User: A tryptophan on a loop stands out in this largely helical site on the transposon Ty3-G Gag-Pol polyprotein of Plakobranchus ocellatus. How does a two-helix minibinder meet it?

The target sequence, possibly a single domain: MSIETEALKLPTFWTTCPSAWLAQTEAQFALHEITADETKYYHVVAALEAATASRSLAVFCSPPPTCKYGAIKSFLTDAYGLSEAEKAAMLLDIKAKELGDSKPL

The starting binder: SALERRKRRLRREIREELRGLYAAHEVQQRELGAFEEVVRKGGSSEELARVVRRYREASRALERHAARLLRLADELRAARAAQ

Model: Binder L21, Y22 and H25, on the first helix, gather around that tryptophan, target W14. The second helix runs along target A20 to A30. All structures and outcomes here are a model's predictions, plausible but untested by experiment. Each variant is compared with the parent, the best design so far.

User: Binder R80 hydrogen-bonds to the backbone of target A30 and forms a salt bridge with E33. What does R80->Q do?

Model: It scores level with the parent, which stays. Glutamine keeps the hydrogen bond, and binder R11 picks up a salt bridge to target E33, perhaps compensating for the lost charge.

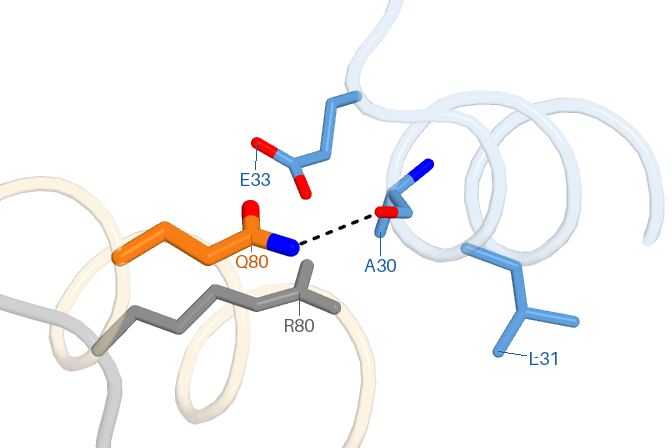
R80->Q near target A30, L31 and E33, with the old side chain gray, the new one orange and target residues blue. Only one of the repeated predictions is pictured each time, with dashes for its possible hydrogen bonds; the description keeps to bonds found in a majority of the models.

User: On the second helix, V52 rests against target L92. What about V52->S?

Model: This variant is predicted to bind better and becomes the parent. Serine makes no steady contact, so the contacts don't explain the gain. The binder shifts, and a smaller side chain may let it settle more comfortably.

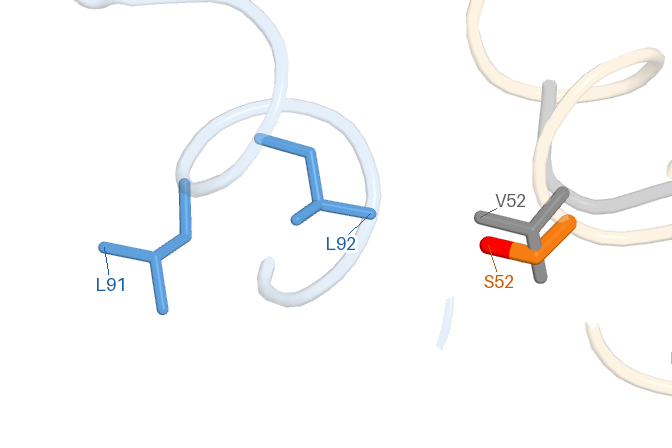
V52->S beside target L91 and L92.

User: E36 has no lasting contact, and R80 still holds target A30 and E33. And E36->R + R80->I?

Model: The modelled interaction gets stronger, and both replacements carry forward. R36 grazes target I94 and E98, while I80 lies against E33. Binder R11 bridges to E33, and binder L76 reaches target L31. A positive charge may suit the neighborhood of E98, but neither replacement is tested alone.

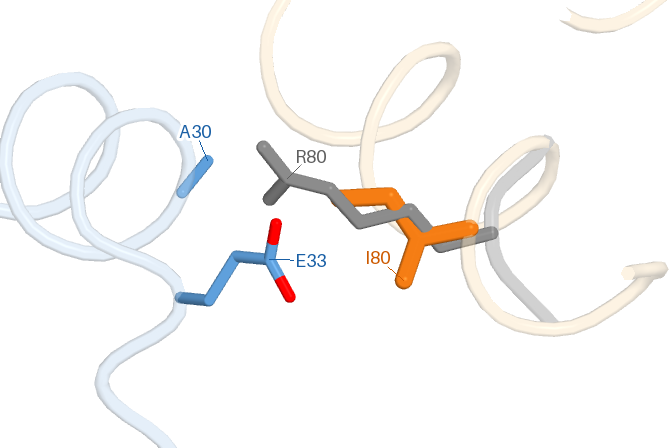
R80->I with target A30 and E33, the old binder overlaid on the new pose.

User: L21 touches target W14 and Q24, V39 touches K95 and E98, and L48 brushes K95. How does L21->W + V39->W + L48->E fare?

Model: It scores far below the parent. The tryptophan at 21 adds contacts with target A20 and W21, W39 moves onto A89 and L92, and E48 skims D93. The binder shifts, and its Y22 loses the hydrogen bonds to target Q24 and Q28. The bulky rings plausibly displace that polar anchor.

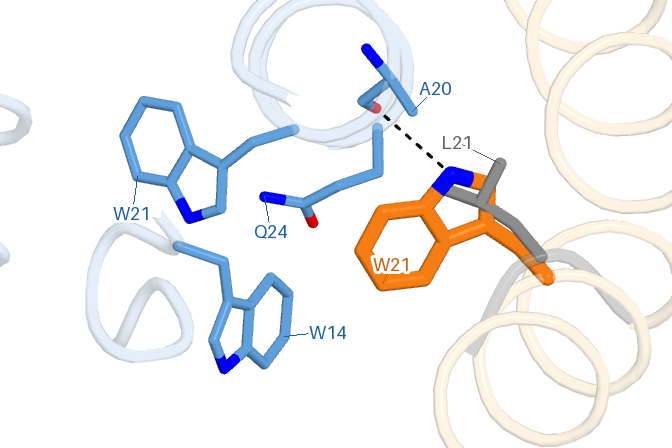
L21->W among target W14, A20, W21 and Q24, the old binder overlaid on the new pose.

User: S45, early in the second helix, makes no steady contact. What happens with S45->F?

Model: Predicted binding is essentially unchanged, so the parent stays. The ring only brushes target K95, probably burying too little surface to matter.

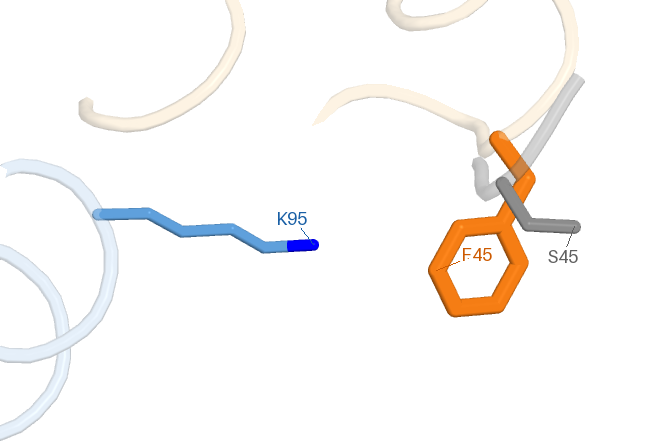
S45->F near target K95.

User: E75 also lacks a target partner. What about E75->Q?

Model: It is predicted to be tolerated, without gain, and is not kept. Glutamine stays clear of the target too, so this charge seems unimportant to the interface.

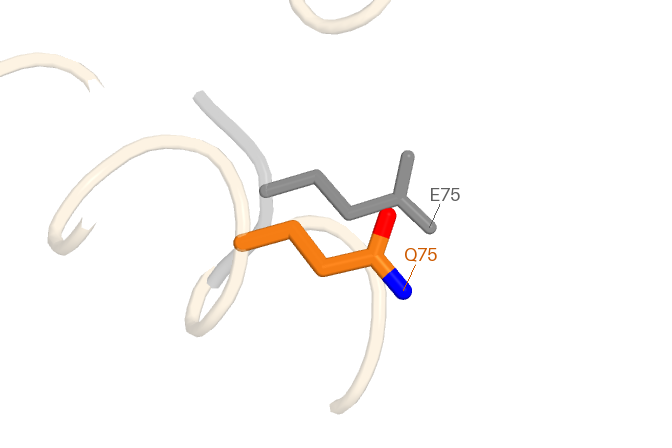
E75->Q, with no target residue close enough to draw.

User: Binder Q28 lightly touches target T16 and C17. What does Q28->Y do?

Model: It scores about the same, and the parent stands. Tyrosine lies against both residues and hydrogen-bonds to the T16 backbone. The binder also shifts, which may offset the closer fit.

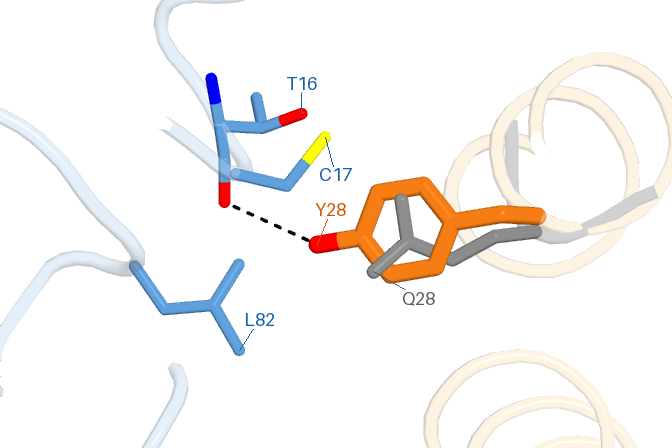
Q28->Y with target T16, C17 and L82, the old binder overlaid on the new pose.

User: G20, in the first helix, has no regular contact. And G20->S?

Model: The modelled interaction holds steady, and glycine stays. Serine generally suits a helix somewhat better, but it finds no target partner here.

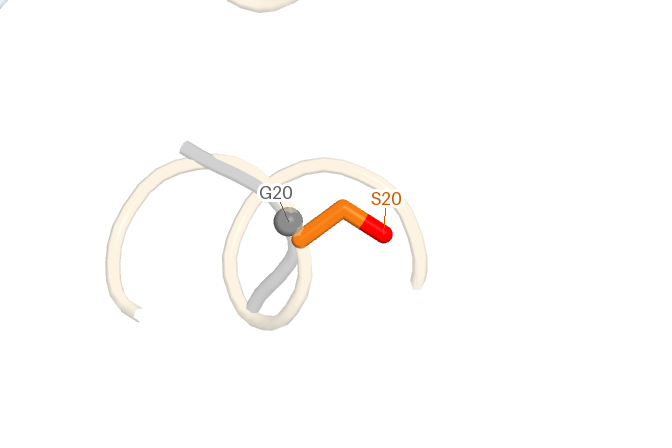
G20->S, with no target residue within drawing range.

User: V39 sits against target K95 and E98, and R40 grazes E98. What comes of V39->Y + R40->K?

Model: This is a poorer predicted binder. Y39 keeps only K95, and K40 has no steady contact. Losing touch with E98 may be the cost, though either replacement could be responsible.

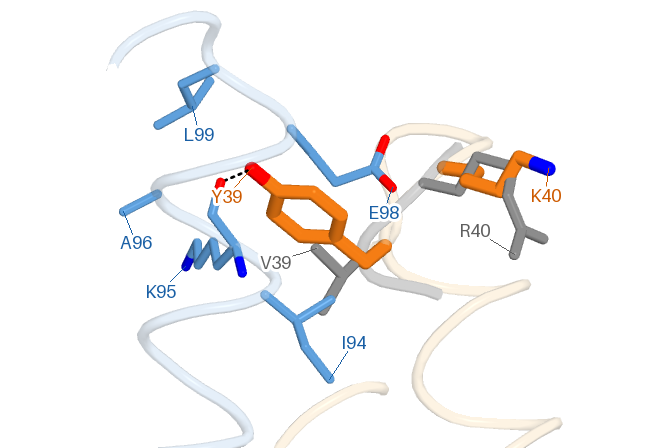
V39->Y + R40->K near target I94, K95, A96, E98 and L99.

User: R11 packs against target L31, hydrogen-bonds to its backbone and bridges to E33. L69 covers target A23, Q24 and A27, and V39 meets K95 and E98. What about R11->H + V39->R + L69->Y?

Model: The combination is predicted to be very damaging. H11 keeps only the L31 packing, R39 skims target L91, and Y69 touches just Q24. The binder shifts, and its R77 loses the salt bridge to target E26. Histidine probably lacks arginine's reach and charge, and tyrosine may be too large for leucine's place.

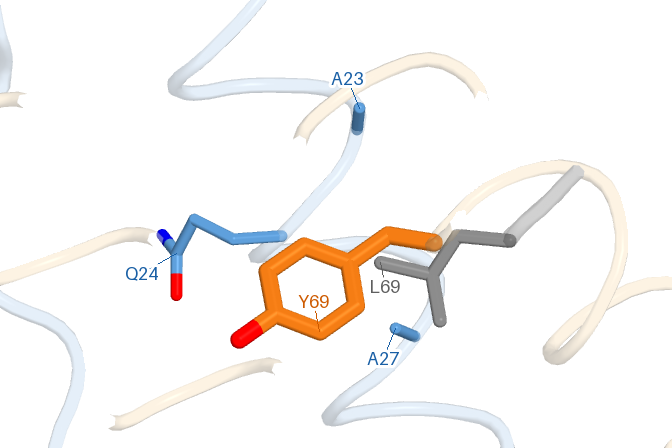
L69->Y against target A23, Q24 and A27.

User: Binder Q28 brushes target T16 and C17, while S45 and A49 have no steady partners. How does Q28->F + S45->F + A49->L do?

Model: It scores above the parent and takes its place. F28 rests on target T16 and C17, F45 on L92, K95, A96 and L99, and L49 on L92 and A96. Binder F35 also gains target A85, A88 and A89. A continuous nonpolar patch seems to form against this target helix. Since S45->F alone made no difference, it may need company, but no single replacement can be credited.

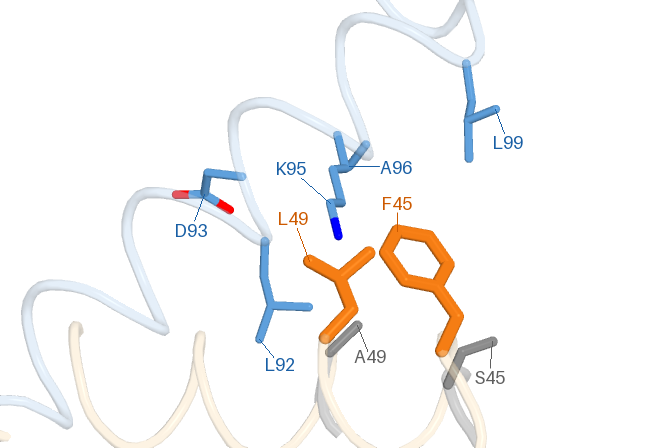
S45->F + A49->L with target L92, D93, K95, A96 and L99, the old binder overlaid on the new pose.

User: Binder L48 now leans on target L92. What about L48->K?

Model: It is predicted to bind about as well, and leucine stays. Lysine still touches L92, presumably through the hydrocarbon part of its side chain.

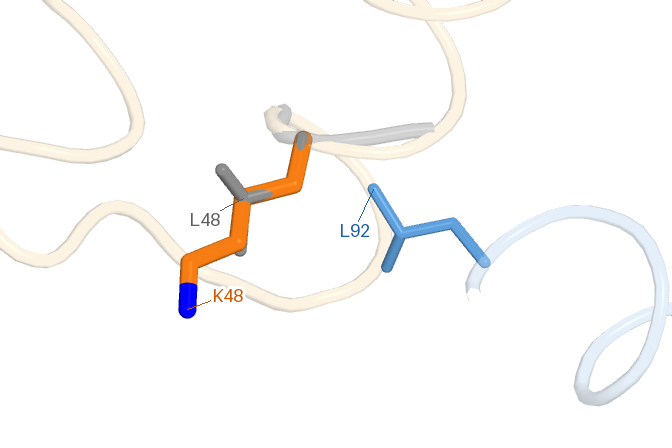
L48->K beside target L92.

User: I14 and R15 both contact target L31, and A66 faces target A20. What does I14->L + R15->L + A66->L do?

Model: The modelled interaction gets weaker. L14 and L15 keep target L31, L14 adds A27, and L66 spreads over S19, A20 and A23. Binder L69, however, loses A27. The larger residue at 66 may wedge the helices apart, though it is not isolated.

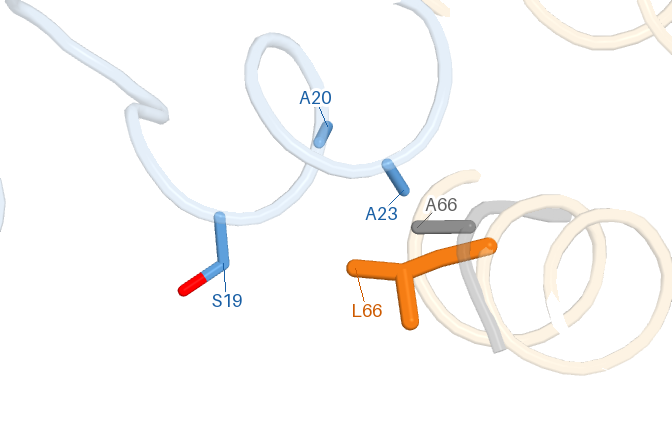
A66->L facing target S19, A20 and A23.

User: F28 covers target T16 and C17, E63 hydrogen-bonds to S19, and A66 meets A20. And F28->M + E63->L + A66->L?

Model: That variant is predicted to bind much worse. M28 only grazes target C17, L63 cannot make the hydrogen bond, and L66 touches just A20. As the binder shifts, its L32 loses target T16 and its F35 loses A85 and A88. Giving up a ring and a polar link while adding bulk could each contribute.

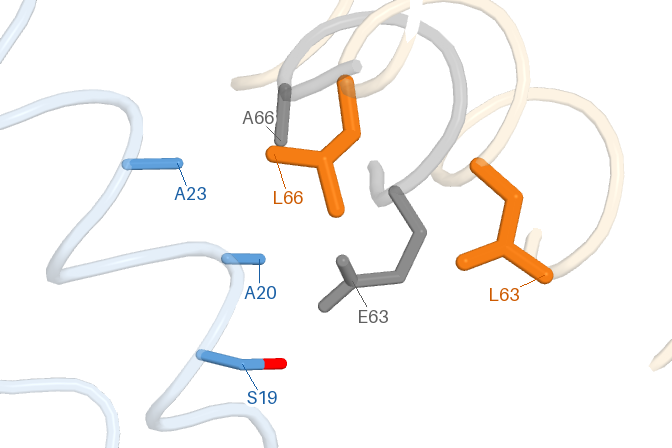
A66->L + E63->L near target S19, A20 and A23.

User: L18 touches target Q24, E63 bonds to S19, and L69 lies on Q24 and A27. What about L18->N + E63->V + L69->Y?

Model: It is a far poorer predicted binder. No reliable bound arrangement emerges, so new contacts can't be read. Disturbing the leucines around target Q24 and removing the S19 bond are plausible causes.

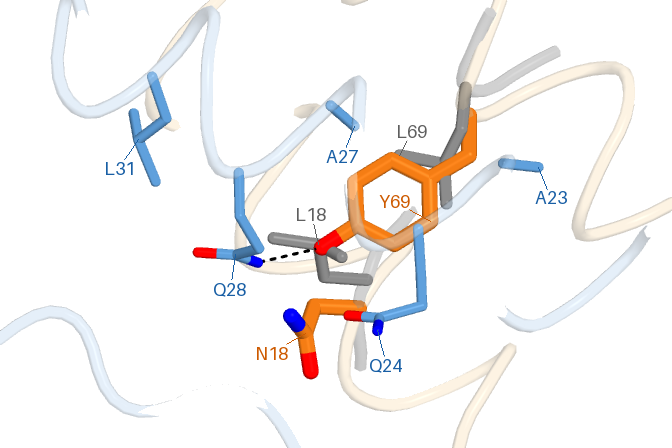
L69->Y + L18->N with target A23, Q24, A27, Q28 and L31.

User: Neither G20 nor E31 steadily contacts the target. What happens with G20->S + E31->R?

Model: It scores on a par with the parent, which remains. Neither new residue engages the target, which probably explains why even a charge reversal passes unnoticed.

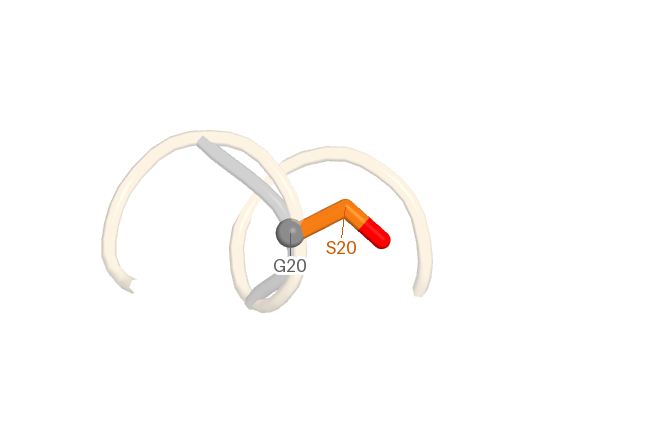
G20->S, again with no target residue near enough to show.

User: Which design is best overall?

Model: The one carrying Q28->F + E36->R + S45->F + A49->L + V52->S + R80->I. It is predicted to bind far better than the start, with a confidently modelled interface.

Its sequence: SALERRKRRLRREIREELRGLYAAHEVFQRELGAFREVVRKGGSFEELLRVSRRYREASRALERHAARLLRLADELRAAIAAQ

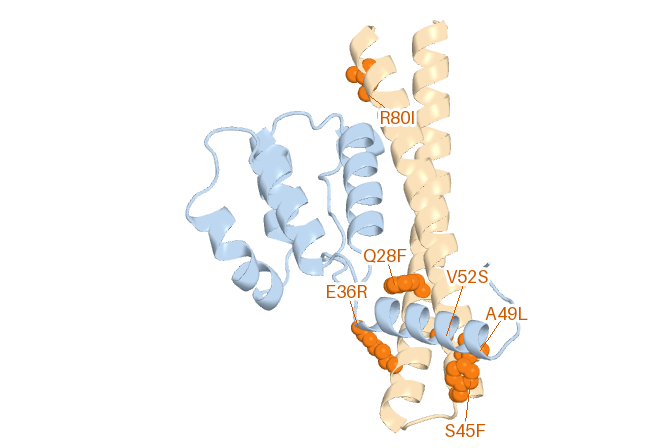
The final complex, target pale blue and binder pale orange, with side chains that differ from the start as orange spheres.

User: So what does this target want from a binder?

Model: The predictions favor covering two surfaces. On one, binder L18, L21, Y22 and H25 surround target W14 and Q24, with Y22 hydrogen-bonding to Q24 and Q28. Binder F28 lays a ring on target T16 and C17, while small A66 and aliphatic L69 fit the alanine-rich helix. At the edges, binder R11, E63 and R77 make polar links to target E33, S19 and E26.

The other surface, target A85 to L99, favors nonpolar binder residues at 35, 45 and 49 and a small serine at 52, with R53 and R56 pairing with target D93. Binder positions 20, 31 and 75 appear permissive, and 80 needs no charge.

The predictions caution against extra bulk at binder 21, 39, 66 and 69, and against losing the polar links at 11 and 63, though each warning comes from combined replacements.